# Editing a minibinder against ribonucleoside-diphosphate reductase

Target, a bacterial ribonucleoside-diphosphate reductase: MNQNLLVTKRDGSTERINLDKIHRVLDWAAEGLHNVSISQVELRSHIQFYDGIKTSDIHETIIKAAADLNLP

Starting binder: SSSMTIVPVKRKISDNIVSEGVEIEFPEDNKVQSVGVYIVRDKKSGRVYIVASVDYKSKDSLRATVMIFNGATEEEAEKFVNAVVKAL

Every structure and effect described here comes from computational prediction of the interface, not from measurement.

## V to L at position 51

Binder V51, in strand 4, only grazes target A66. Would leucine strengthen the binder's grip?

Result: No, predicted binding stays roughly where it was. L51 reaches target I63 without evident benefit, so the starting binder remains the parent sequence, on which the next design is built.

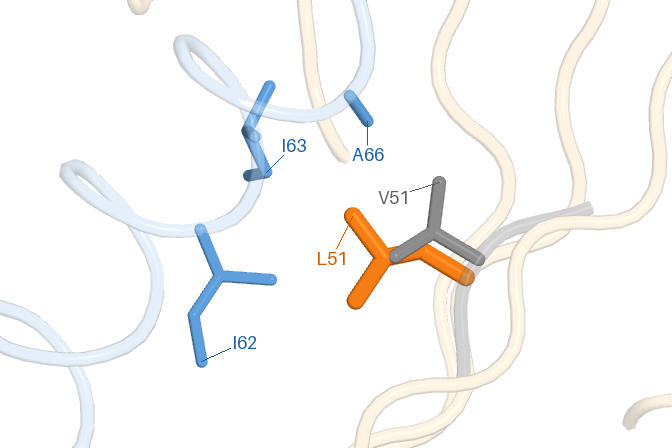
V to L at position 51, with the old side chain gray, the new one orange and target I62, I63 and A66 blue. The close-ups each come from a single predicted structure, whose polar contacts are dashed; the text counts only contacts that most of the models share.

## V to T at position 32

Binder V32 sits in a loop against target N18 and L19. Might the threonine design bind more poorly?

Result: No; predicted binding is similar. The more polar T32 keeps no lasting target contact, but a new backbone hydrogen bond between binder D60 and target I47 may compensate. The edit is set aside.

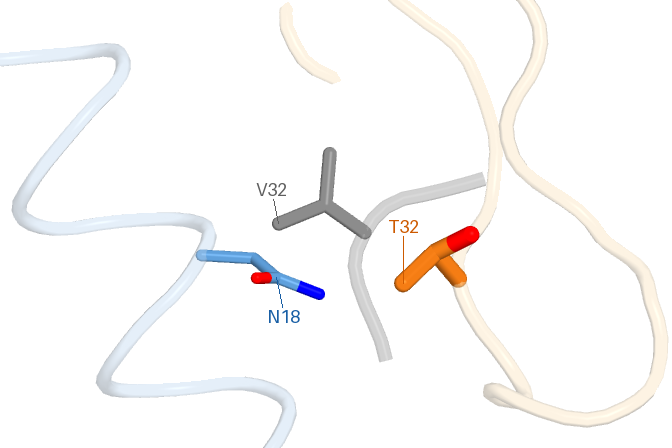
V to T at position 32 near target N18, with the old binder overlaid on the new pose.

## F to I at position 69

In strand 5, binder F69 rests against target A30, L33 and I38. Is isoleucine deleterious to binding?

Result: No; it is predicted to be highly advantageous, and it joins the parent sequence. I69 meets target L33, V36 and I38, while binder M67 also reaches target I38. The smaller, branched side chain probably fits this hydrophobic patch better than a broad ring, and it suits a strand.

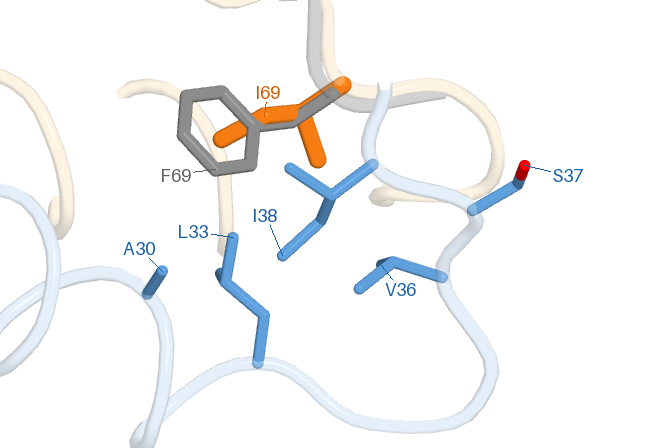
F to I at position 69, with target A30, L33, V36 and I38.

## Y to M at position 49

Binder Y49, in strand 4, leans on target N70. Would the binder bind better or worse with methionine?

Result: Neither, according to the prediction. Flexible M49 spreads across target A66, A67, N70 and L71, but packing lost elsewhere may offset this. The parent sequence keeps tyrosine.

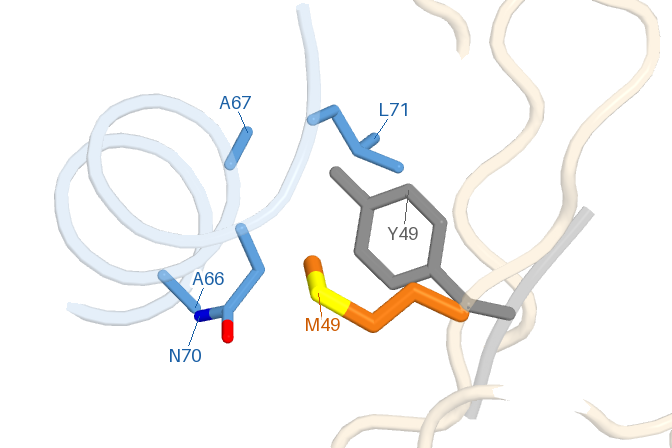
Y to M at position 49, with target A66, A67, N70 and L71.

## V to Q at position 35

Binder V35, in strand 3, contacts target I22. Would glutamine tighten the binder's hold?

Result: No, it weakens the predicted grip, and valine stays. Q35 still touches target I22, but a polar amide is probably a poorer partner for that hydrocarbon side chain.

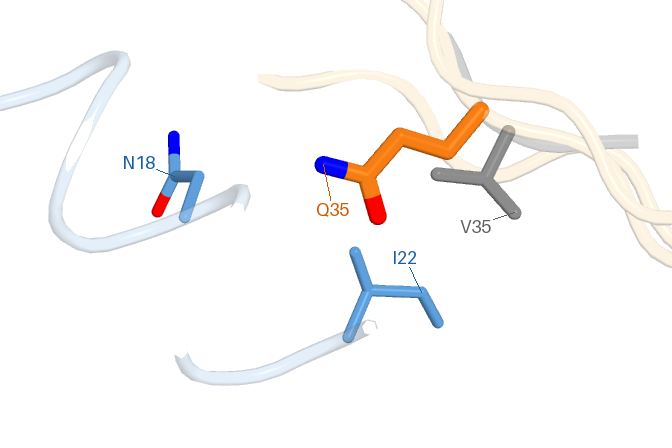
V to Q at position 35, with target N18 and I22.

## G to H at position 36

Binder G36, in strand 3, lies just within reach of target H59. Might histidine here be expected to reduce binding?

Result: Yes, poorer binding is expected, so glycine remains. H36 only brushes target T55 and H59, while binder E23 loses its hydrogen bond to target H59 and binder S19 leaves target I63. The added bulk seems to disturb nearby contacts.

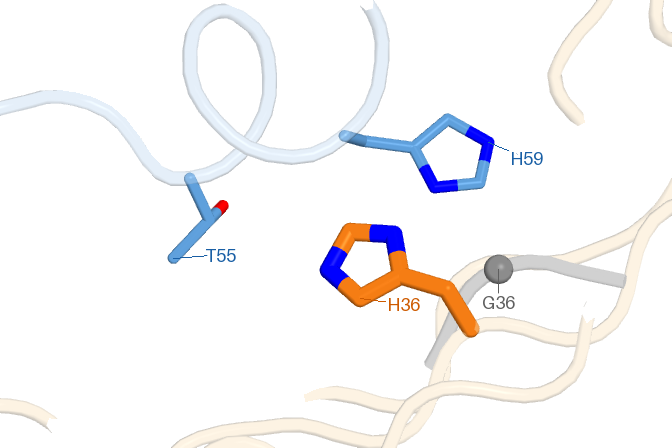
G to H at position 36, with target T55 and H59.

## D to I at position 55

Binder D55, in strand 4, hydrogen-bonds to target H59. Is an edit to isoleucine harmful to binding?

Result: No; it is advantageous in the prediction and is carried forward. I55 nestles against target T55, I58 and H59, and binder R11 gains a salt bridge to target E60. Nonpolar packing may be worth more here than a hydrogen bond that requires stripping water from a charged group.

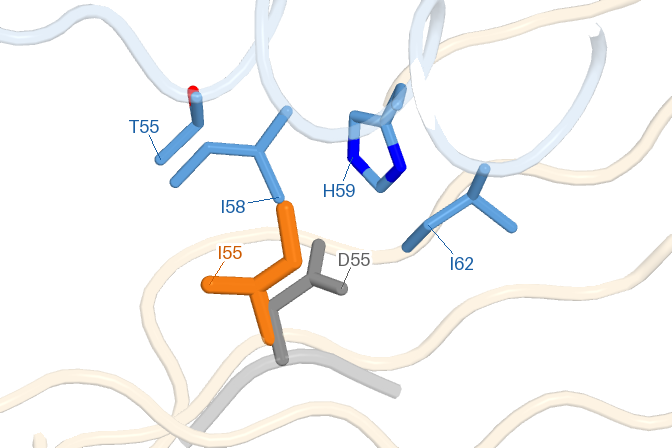
D to I at position 55, with target T55, I58, H59 and I62.

## L to F at position 62

Binder L62, in strand 5, touches target F49. Would binding be better or worse with phenylalanine?

Result: Neither; it is expected to be similar. F62 lies against target I47 and I58 instead, apparently an even trade of hydrophobic contacts. Leucine is retained.

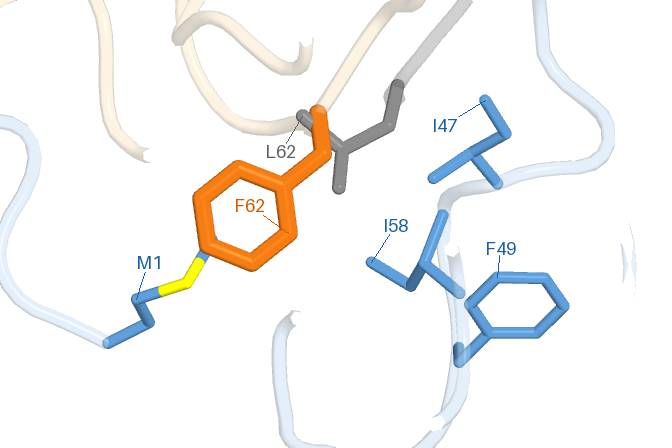
L to F at position 62, with target I47, F49 and I58.

## E to H at position 25

Binder E25, in strand 2, forms a hydrogen bond with target T55. Would histidine strengthen the grip?

Result: No, computed binding hardly moves, and glutamate stays. H25 also bonds to target T55, suggesting that this contact does not need a negative charge.

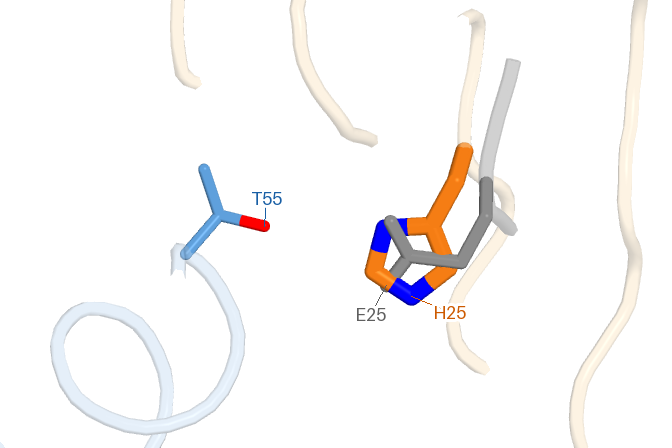
E to H at position 25, with target T55.

## I to T at position 50

Binder I50, in strand 4, makes only glancing contact with target L33. Might the threonine design bind less well?

Result: Yes, weaker binding is expected, and the edit is dropped. T50 has no persistent target contact. So small a loss hardly explains the outcome; isoleucine may also support the binder's own fold.

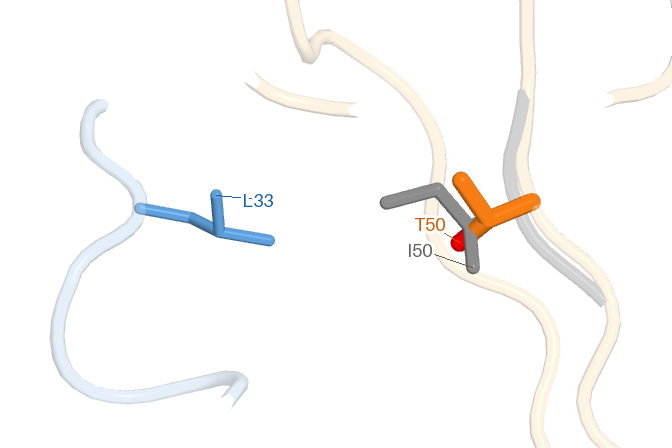
I to T at position 50, with target L33.

## Y to M at position 49, alongside I55

In the current parent sequence, strand 4 residue Y49 hydrogen-bonds to the backbone of target A67. Is methionine deleterious in this setting?

Result: No; it improves predicted binding and enters the parent sequence. M49 again covers target A66, A67, N70 and L71, and this time binder strand 5 shifts its backbone pairing along the target. Only position 55 distinguishes this design from the earlier methionine design, so the edit's value seems to depend on context.

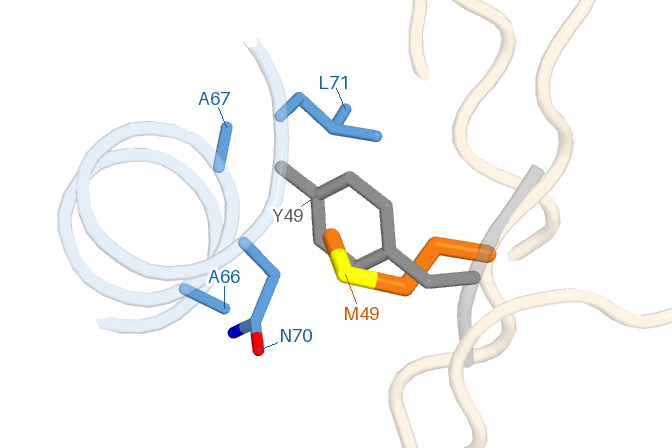
Y to M at position 49, beside target A66, A67, N70 and L71.

## S to W at position 53

Binder S53, in strand 4, hydrogen-bonds to target H59 and touches target I62. With tryptophan in its place, would the binder bind better or worse?

Result: Worse, by the prediction, so serine stays. W53 contacts target H59, I62 and I63, but the hydrogen bond disappears, as does the salt bridge from binder R11 to target E60. The large ring probably crowds this site.

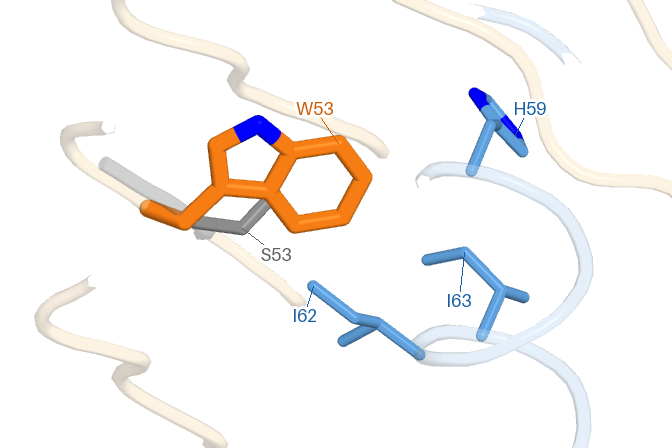
S to W at position 53, with target H59, I62 and I63.

## T to V at position 65

Binder T65, in strand 5, both touches and hydrogen-bonds to target H23. Would valine give a firmer grip?

Result: No, the modelled grip weakens, and threonine is kept. V65 sits against target H23 and Q40. Valine has nearly threonine's shape but lacks its hydroxyl, so the missing hydrogen bond is the likely cost.

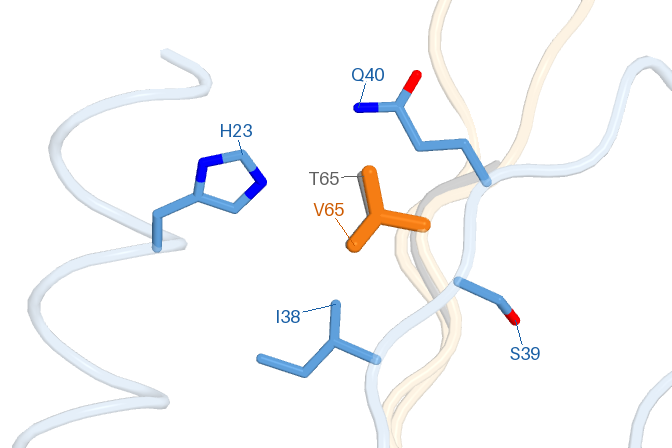
T to V at position 65, with target H23 and Q40.

## S to T at position 61

Binder S61, in strand 5, skims target E42 and R44. Should we expect poorer binding with threonine?

Result: No; similar binding is predicted. T61 settles against target E42, but the extra methyl group seems to add little beside this charged surface. The parent sequence is unchanged.

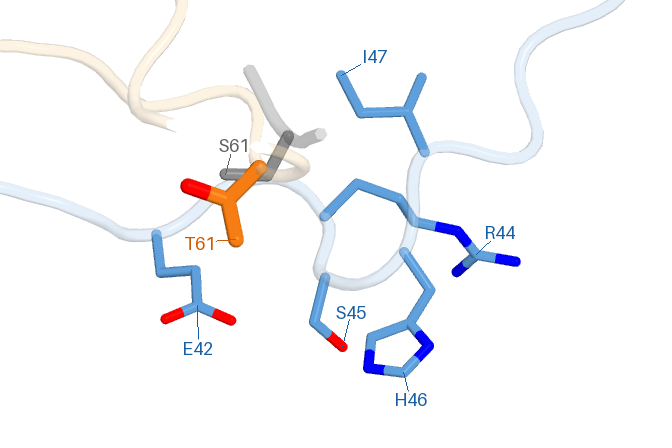
S to T at position 61, with target E42 and R44.

## L to I at position 88

L88, at the binder's C-terminus, contacts target I22 and V25. Is isoleucine deleterious here?

Result: No, it is predicted to be neutral, and leucine stays. I88 retains only target I22, which suggests that the chain end tolerates a different hydrophobic shape.

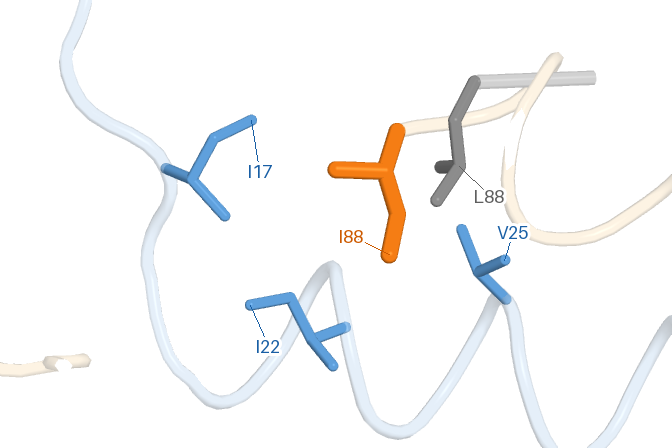
L to I at position 88, with target I22 and V25.

## S to H at position 34

Binder S34, in strand 3, fits against target T55 and H59 and hydrogen-bonds to the latter. Would the binder do better or worse with histidine?

Result: Far worse in predicted binding, so serine remains. H34 preserves those contacts, but binder R11 loses its bonds to target E60 and the backbone of target S56. Making room for the ring probably disrupts these surrounding interactions.

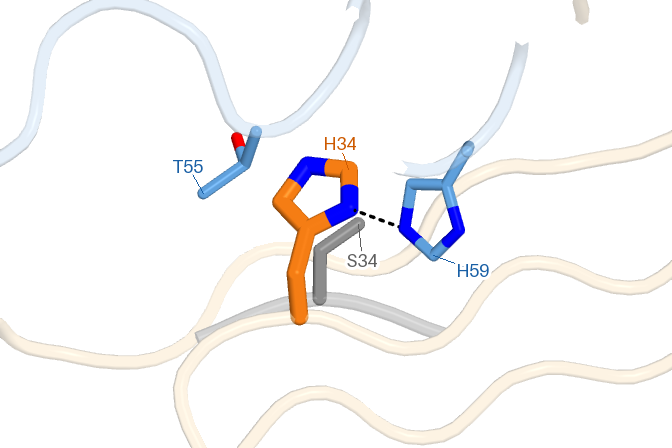
S to H at position 34, with target T55 and H59.

## F to L at position 80

F80, on the binder's helix, lies over target A29 and A30. Would leucine strengthen the binder's hold?

Result: No, it greatly weakens the predicted grip and is not kept. L80 touches target A29 and L33, while binder strand 5 shifts its pairing and binder R63 loses a salt bridge to target E42. The flat ring may fill space over the small alanines that leucine cannot.

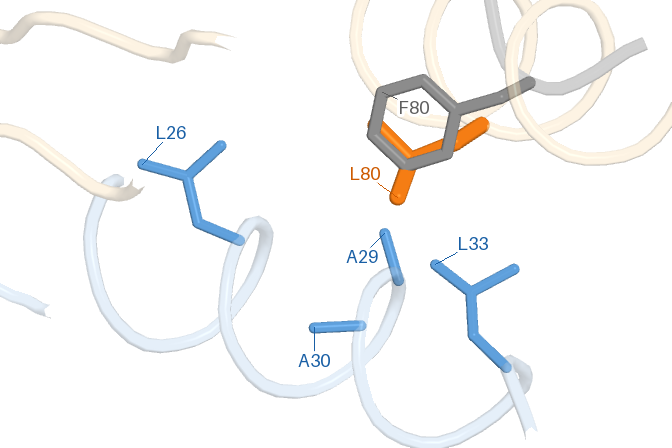
F to L at position 80, with target A29, A30 and L33.

## The final design and what the target wants

The best design carries F to I at position 69, D to I at position 55 and Y to M at position 49. It is predicted to bind far better than the starting binder.

Final binder: SSSMTIVPVKRKISDNIVSEGVEIEFPEDNKVQSVGVYIVRDKKSGRVMIVASVIYKSKDSLRATVMIINGATEEEAEKFVNAVVKAL

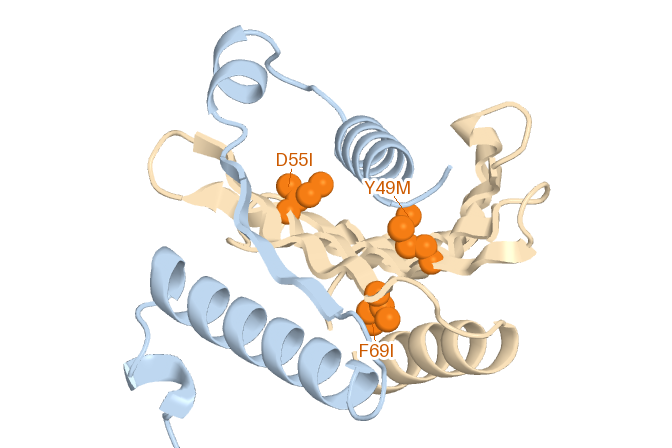
The final complex, with the target pale blue, the binder pale orange and side chains that differ from the start as orange spheres.

The predictions favor a binder whose strand 5 pairs with the target backbone from N35 to L43, flanked by well-fitted nonpolar side chains. These include isoleucine at 69 against target L33 and V36, isoleucine at 55 against target I58, valine at 35 against target I22, and phenylalanine at 80 over target A29 and A30. Methionine at 49, beside target A66 and L71, is favored once binder I55 is present.

Around target H59, the predictions favor small binder residues, namely S34, G36 and S53, with the salt bridge from binder R11 to target E60 intact. They also favor a hydroxyl at binder position 65 to pair with target H23. The edits to avoid, on this computed evidence, are bulky rings at 34, 36 and 53, polar replacements at 35 and 50, and loss of the ring at 80.